User: A phenylalanine, with leucines and acidic side chains around it, marks a largely helical site on a bacterial acyl carrier protein. That protein is the target, and its partner is a 91-residue minibinder.

Target sequence: MTQVDTSLSESIAKLIEQASSGLVTQQLALDERSNLLEKGFSSLSFLQLIDSIETTYGVYIDLEEDTTFLGRVSGIVRFLKEQNVE

Starting binder: SAAAIAKTITDMQAMLVRLQEKLRKNGKIVGRFFLRQEKDASGEVPEENSMVDIPEDAIDARLEVLKEELPALVKSQTARIAELKVELAAN

Predicted structure:
């Protein structure tokens, strides 16, 4: 795990906590043993998370593509790296 | 601080507008997305069922739930924004 990946993971965990209004803490978000829906993320929390990722990193998330990556911080990190986000 | 509160208000207002537009423009796609997330989260169906086409009526039913949830969020956040504006004026 590189220093860039760690920093990005922490940034994303903050967005997850914000999108769930604190229901999913940053620490819980980083727990890769379950996905966000299993942790209690609502449909609306996912919409808010998608919005915050797009606005924070200047990317577009195409909901017609495979979106299973949104369930875990590591998946989101991989997606962002593919978009050349640092 | 007053600056932090003002930024929070602005960010909340902009987010609500973007979420409303995303649902308006992409409703069926958003509905399909959430149904797929729910199936993946079940952890049960690595095979055919997780990859099966989602019936149109199931997508429509999910979309109807989202159409009710988003207005409720807007109303709740608008009330929260009003509270923050009062707090901002006090600082």
């Amino acid at each position: 795990m590189t220093q860039v990946d760690t920093s990005l993971s922490e940034s994303i965990a903050k967005l997850i906590e914000q999108a769930s209004s604190g229901l999913v803490t940053q620490q819980l978000a980083l727990d890769e043993r379950s996905n966000l829906l299993e942790k209690g993320f609502s449909s609306l929390s996912f919409l808010q998370l998608i919005d915050s990722i797009e606005t924070t990193y200047g990317v577009y998330i195409d909901l017609e593509e495979d979106t299973t990556f949104l369930g875990r911080v590591s998946g989101i990190v991989r997606f962002l790296k593919e978009q050349n986000v640092e | 601080s007053a600056a932090a509160i003002a930024k929070t208000i602005t960010d909340m207002q902009a987010m609500l507008v973007r979420l409303q537009e995303k649902l308006r423009k992409n409703g069926k796609i958003v509905g399909r997305f959430f149904l797929r997330q729910e199936k993946d989260a079940s952890g049960e169906v690595p095979e055919e069922n997780s990859m099966v086409d989602i019936p149109e009526d199931a997508i429509d039913a999910r979309l109807e739930v989202l159409k009710e949830e988003l207005p409720a969020l807007v109303k709740s956040q608008t009330a929260r924004i009003a509270e923050l504006k009062v707090e901002l004026a006090a600082n």

How do they meet?

Model: The binder's first helix lies across that phenylalanine, the target's F46, while its second reaches the target's S43, L44 and Q48. Every structure and binding effect here is computed, not measured.

User: True or false: with E to A at position 69, the binder is no longer predicted to bind as well as the start.

Model: True, it is predicted to bind less well. The binder's E69, on the second helix, rests against the target's L44. Alanine is probably too short to keep that contact, and the mutant cannot be placed reliably on the target.

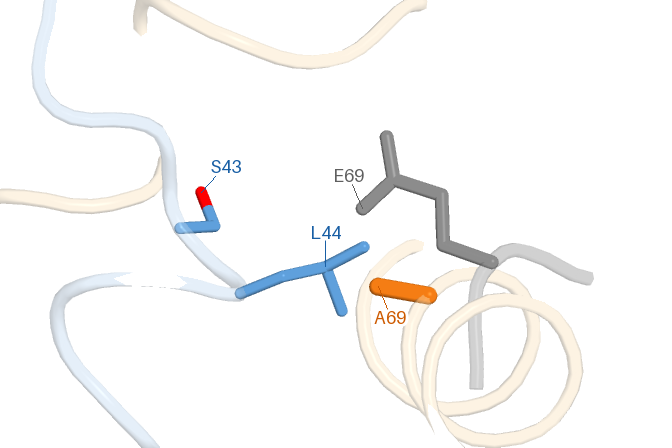
E to A at position 69 beside the target's S43 and L44, with the old side chain gray, the new one orange and target residues blue. Here and below, any dashes link polar atoms that lie close in one sampled model; a bond that most other predictions lack is treated as absent in the text.

User: Estimate whether A to F at position 41 improves, impairs or maintains binding.

Model: It likely maintains it. Both side chains touch the target's L37 from the first helix. The binder's R36 gains a hydrogen bond to the backbone of the target's L63, but other contacts with the target's Q48 and T67 disappear, perhaps cancelling the gain. The swap is not kept.

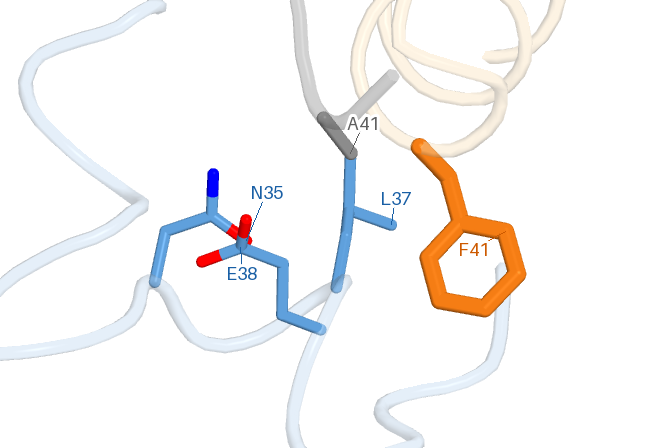
A to F at position 41, near the target's N35, L37 and E38.

User: Consider K to F at position 22. Does it raise, lower or preserve binding?

Model: It lowers predicted binding. The binder's K22, on the first helix, forms a salt bridge with the target's E54. An uncharged ring cannot replace that pairing, which may be why the mutant's placement is uncertain.

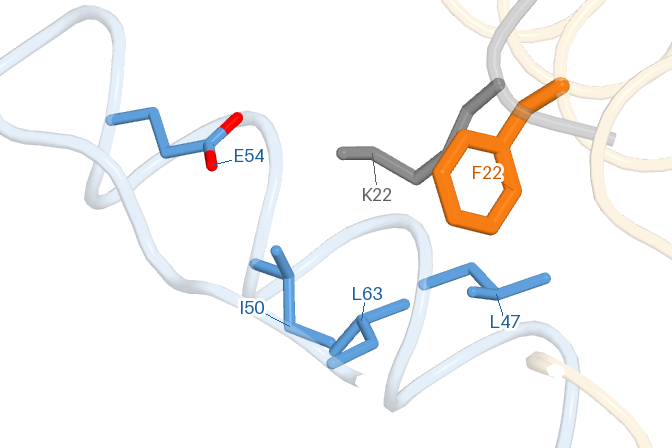
K to F at position 22, with the target's L47, I50, E54 and L63.

User: Does M to E at position 15 do anything to binding at all?

Model: Yes, it greatly weakens predicted binding. The binder's M15, on the first helix, lies against the target's Q48. Glutamate may be repelled by the target's nearby D51, though there is no dependable bound structure to check.

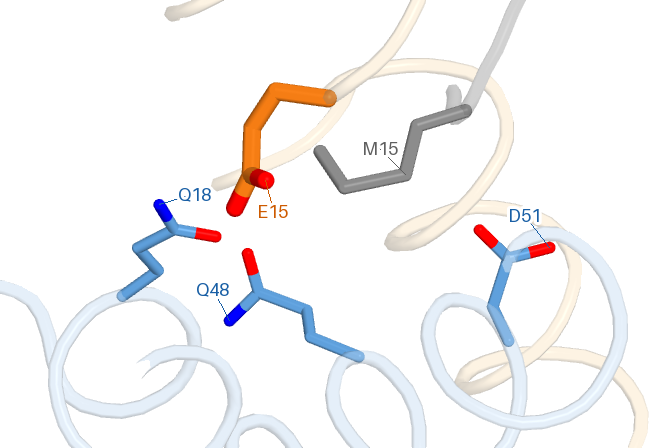
M to E at position 15, overlaid on the earlier complex near the target's Q18, Q48 and D51.

User: True or false: with E to H at position 69, predicted binding falls below that of the start.

Model: True, it is expected to bind less well, and its position on the target is unclear. Histidine is much larger than alanine, so bulk alone seems insufficient beside the target's L44. Glutamate's charge or flexibility may matter too.

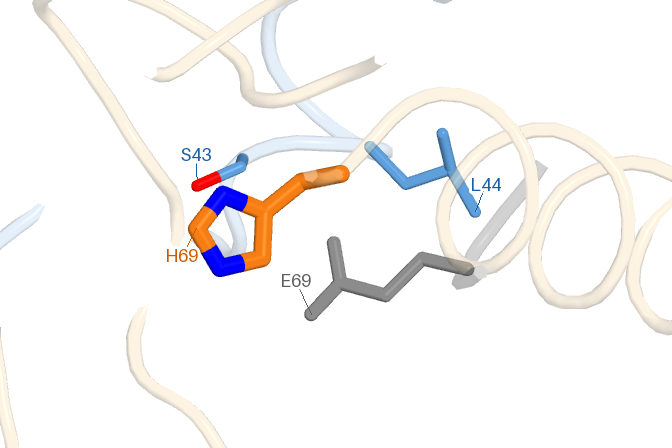
E to H at position 69, overlaid on the earlier complex beside the target's S43 and L44.

User: Estimate whether R to T at position 62 improves, impairs or maintains binding.

Model: It likely impairs it. The binder's R62 reaches from the second helix to hydrogen-bond with the target's S43. Threonine is polar but probably too short for that gap, and no reliable bound arrangement emerges.

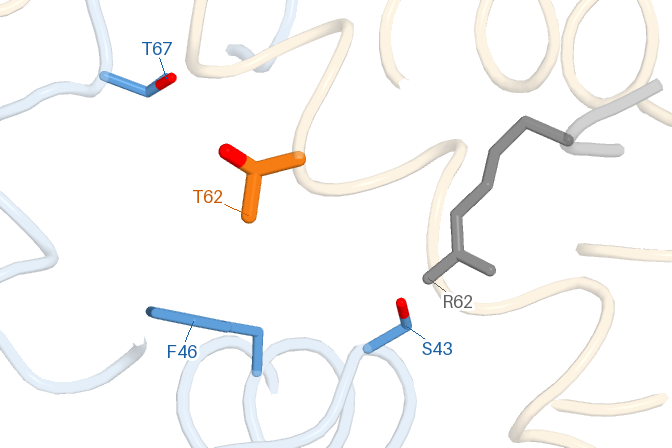
R to T at position 62, overlaid on the earlier complex near the target's S43, F46 and T67.

User: Consider I to K at position 29 together with R to Q at position 62. Do they raise, lower or preserve binding?

Model: They raise predicted binding, making this mutant the best design so far. On the first helix, the binder's I29 touches the target's L63 and E64, whereas lysine concentrates on that glutamate and adds a salt bridge. The binder's Q62 keeps the hydrogen bond to the target's S43, and its F34 trades the target's L47 for L37 and S42. The new charge pair plausibly helps, but neither swap can be credited alone.

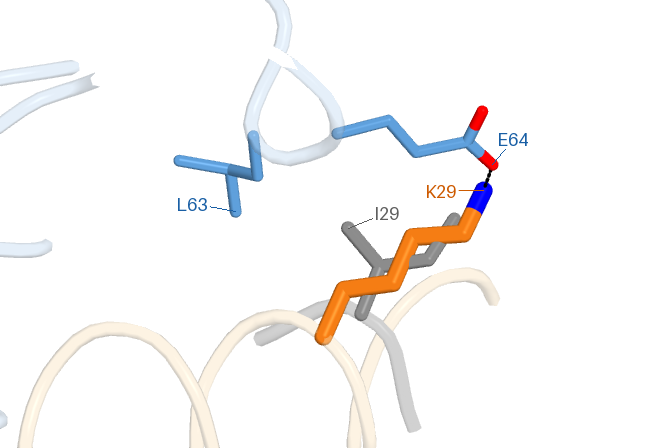
I to K at position 29, beside the target's L63 and E64.

User: With both carried forward, does F to A at position 33 do anything to binding?

Model: Yes, it sharply weakens predicted binding. The binder's F33, on the first helix, nestles among the target's F46, I50, T67 and L70. Removing the ring presumably uncovers this mostly hydrophobic patch, and the mutant has no trustworthy placement.

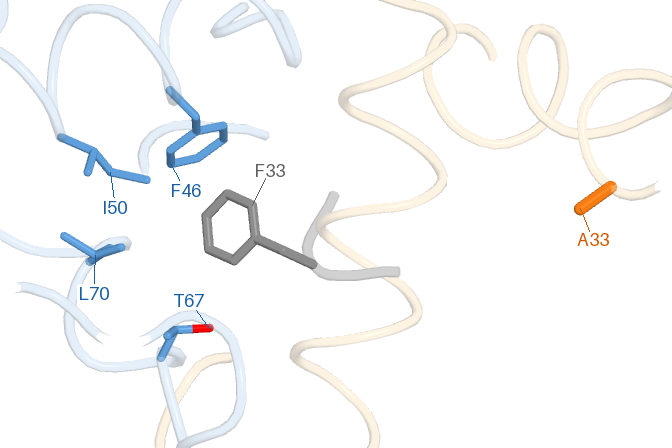
F to A at position 33, overlaid on the earlier complex with the target's F46, I50, T67 and L70.

User: True or false: with R to M at position 18, the binder is no longer predicted to bind as well as the best design so far.

Model: True, predicted binding is far poorer. The binder's R18, on the first helix, makes a salt bridge with the target's D51. Methionine offers length without charge, so the lost pairing is a likely cause, although the mutant's bound structure is uncertain.

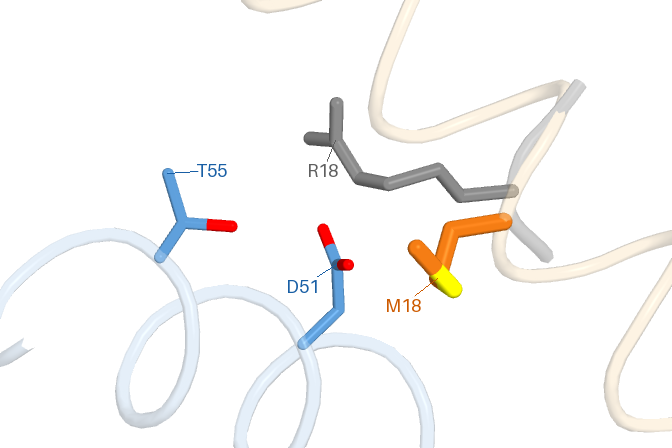
R to M at position 18, near the target's D51 and T55.

User: Estimate whether L to F at position 73 improves, impairs or maintains binding.

Model: It likely improves it greatly, and the swap is kept. In the best design so far, this second-helix leucine touches only the target's L44. Phenylalanine spans the target's L44 and Q48, suggesting that the broader ring fills the space better. Elsewhere, the binder's D40 gains a hydrogen bond to the target's N35.

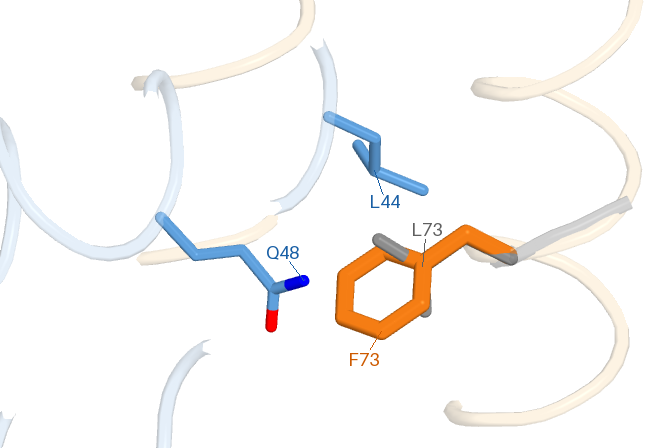
L to F at position 73, beside the target's L44 and Q48.

User: Consider F to G at position 73. Does it raise, lower or preserve binding?

Model: It lowers predicted binding steeply. Glycine only grazes the target's L44 and leaves its Q48, and may also loosen the helix. The salt bridge from the binder's K29 to the target's E64 goes too. The order here, phenylalanine over leucine and glycine, suggests that hydrophobic bulk matters.

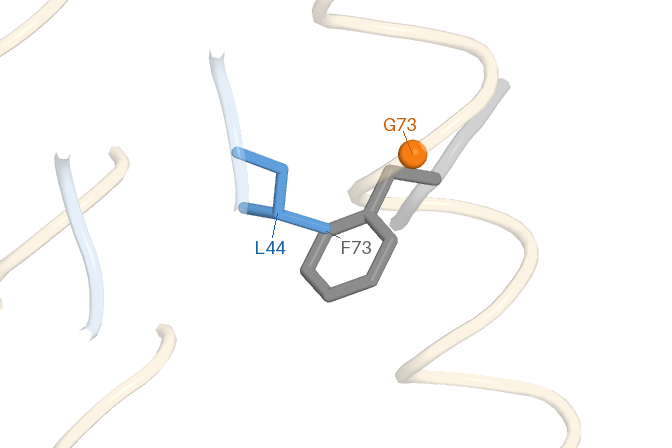
F to G at position 73 near the target's L44, with the old binder overlaid on the new complex.

User: With the binder's F73 in place, does F to A at position 33 do anything to binding?

Model: Yes, this time it strengthens predicted binding, and the swap is kept. The ring contacts the target's F46, I50, L63, T67 and L70, of which alanine retains only T67. However, the binder's K22 now meets the target's I50, its Q37 gains a backbone hydrogen bond with the target's N35, and its D40 pairs with the target's R72. Only position 73 distinguishes this mutant from the earlier alanine one, so the binder's F73 may hold it firmly enough to settle differently without the other ring.

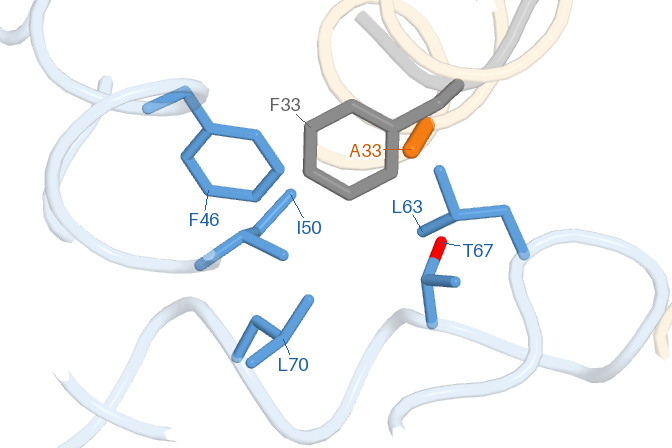
F to A at position 33, among the target's F46, I50, L63, T67 and L70.

User: True or false: with L to E at position 19 and S to Y at position 50, predicted binding falls short of the best design so far.

Model: True, it is predicted to fall far short. The binder's L19, on the first helix, sits against the target's L47, Q48 and D51, while its loop residue S50 has no steady contact. Burying glutamate beside an aspartate looks costly, but with paired swaps and no reliable placement, the blame cannot be assigned.

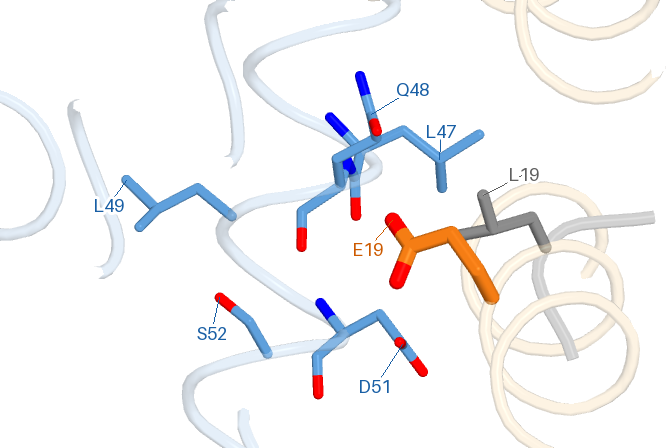
L to E at position 19, overlaid on the earlier complex near the target's L47, Q48 and D51.

User: Estimate whether F to Y at position 34 improves, impairs or maintains binding.

Model: It likely maintains it, so phenylalanine stays. Either ring reaches from the first helix to the target's L37, S42, S43 and F46. Tyrosine adds a hydrogen bond to the backbone of the target's F41, which may merely repay the cost of taking its hydroxyl out of water.

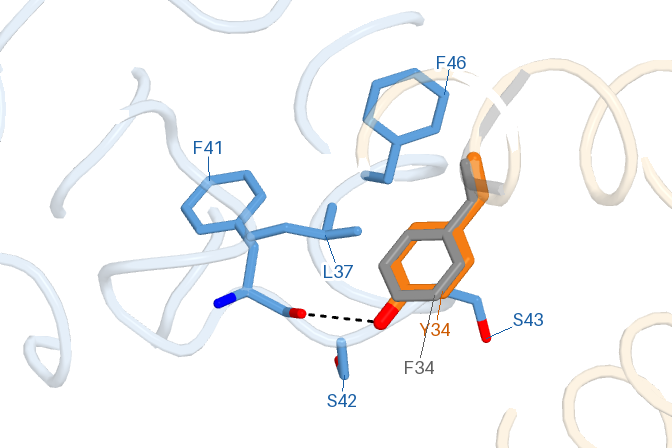
F to Y at position 34, with the target's L37, F41, S42, S43 and F46.

User: Consider A to R at position 33 with E to D at position 38. Do they raise, lower or preserve binding?

Model: They lower predicted binding severely. Arginine exchanges alanine's contact with the target's T67 for a hydrogen bond to the backbone of its L63. Further along the first helix, the shorter aspartate loses glutamate's contact with the target's L37. The binder shifts, breaking its K29 salt bridge and pulling its F34 off the target's L37 and S42. Either swap could be responsible.

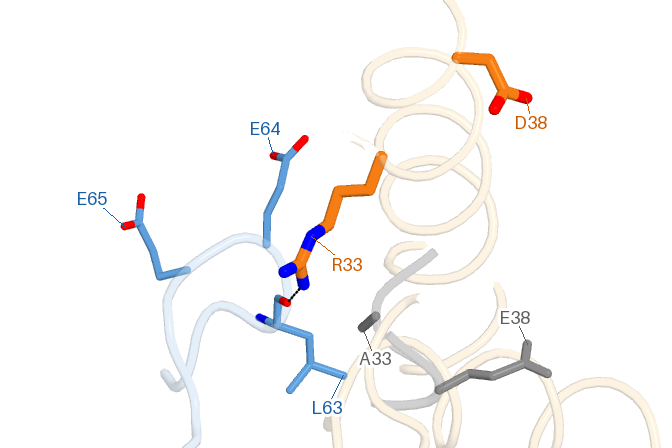
A to R at position 33 and E to D at position 38, with the target's L63, E64 and E65 and the old binder overlaid.

User: Does L to Y at position 19 do anything to binding at all?

Model: Yes, it weakens predicted binding greatly. Tyrosine touches the target's L47, Q48 and D51, just as leucine does. Elsewhere, contacts with the target's I50 and T68 are lost and a hydrogen bond to its S43 appears. Crowding is possible, but the contacts do not explain so large a drop.

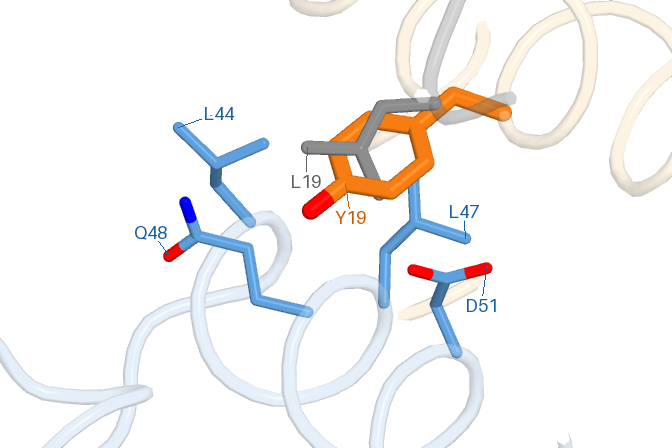
L to Y at position 19, near the target's L44, L47, Q48 and D51.

User: True or false: with R to P at position 36, the binder is no longer expected to match the best design so far.

Model: True, it is expected to bind far less well. The binder's R36 forms a salt bridge with the target's D66 and a hydrogen bond with its T68. Proline makes neither, touches the target's L37 instead, and probably distorts the first helix. The binder moves, gaining contacts with the target's L63 while its V30 and F34 lose partners.

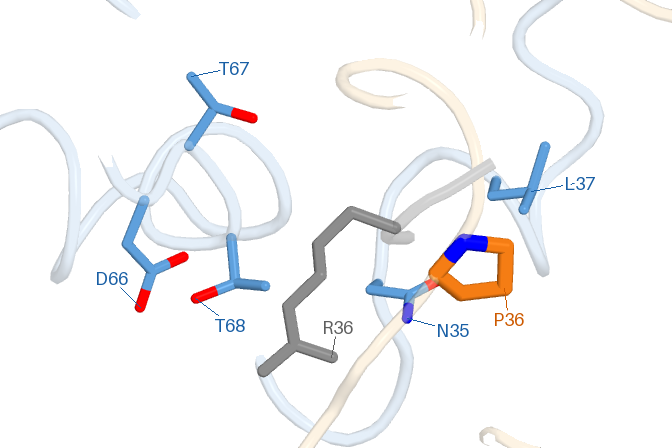
R to P at position 36, with the target's L37, D66 and T68 and the old binder overlaid.

User: Estimate whether D to V at position 40 improves, impairs or maintains binding.

Model: It likely improves it, and the swap is kept. This first-helix aspartate hydrogen-bonds to the target's N35, touches its T68 and pairs with its R72, whereas valine only brushes that threonine. Yet the binder's Q37 gains hydrogen bonds to the target's N35 and T68 backbone, in place of a backbone bond with that asparagine, and the binder's R32 pairs with the target's E64. The benefit therefore seems indirect.

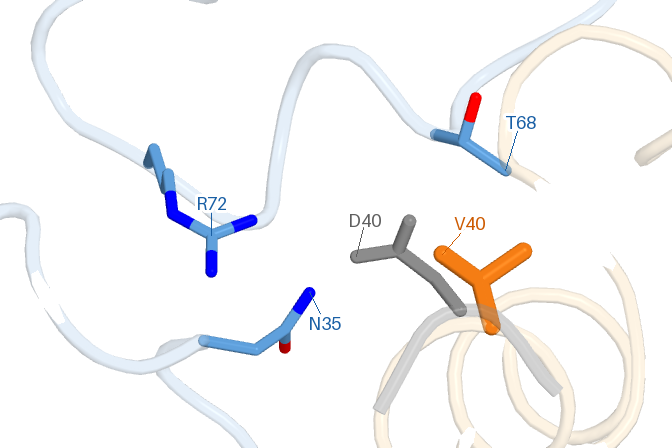
D to V at position 40, near the target's N35, T68 and R72.

User: Which design ranks best overall?

Model: That last mutant, predicted to bind far better than the start. It carries I to K at position 29, F to A at position 33, D to V at position 40, R to Q at position 62 and L to F at position 73.

Final binder: SAAAIAKTITDMQAMLVRLQEKLRKNGKKVGRAFLRQEKVASGEVPEENSMVDIPEDAIDAQLEVLKEELPAFVKSQTARIAELKVELAAN

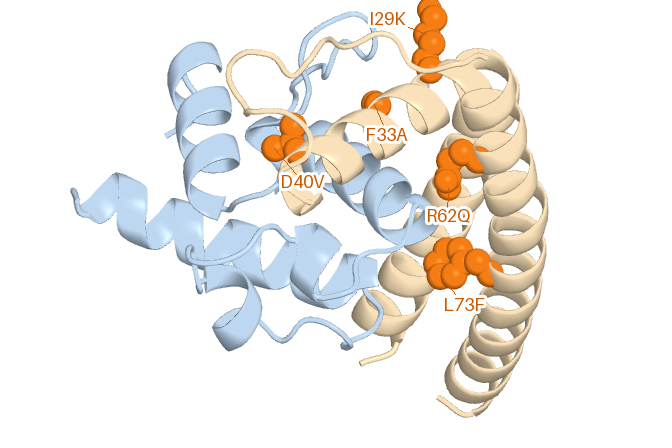
The whole final complex, with the target pale blue, the binder pale orange and side chains that differ from the start as orange spheres.

User: What does this target want from a binder?

Model: The predictions favor positive charges facing its acidic residues: the binder's R18 at the target's D51, its K22 at the target's E54, and its K29 and R32 at the target's E64. For packing, they favor methionine at binder position 15, leucine at 19, either phenylalanine or tyrosine at 34, and especially phenylalanine at 73, across the target's L44 and Q48. Near the target's S43 and L44, they favor a long hydrogen-bonding side chain at 62 and glutamate at 69.

More contact is not always preferred. Valine outranks aspartate at binder position 40, and alanine outranks phenylalanine at 33, though only alongside the binder's F73. The predictions argue against removing the binder's charges at 18 or 22, placing glutamate at 15 or possibly 19, putting tyrosine at 19 or glycine at 73, and interrupting the first helix with proline at 36.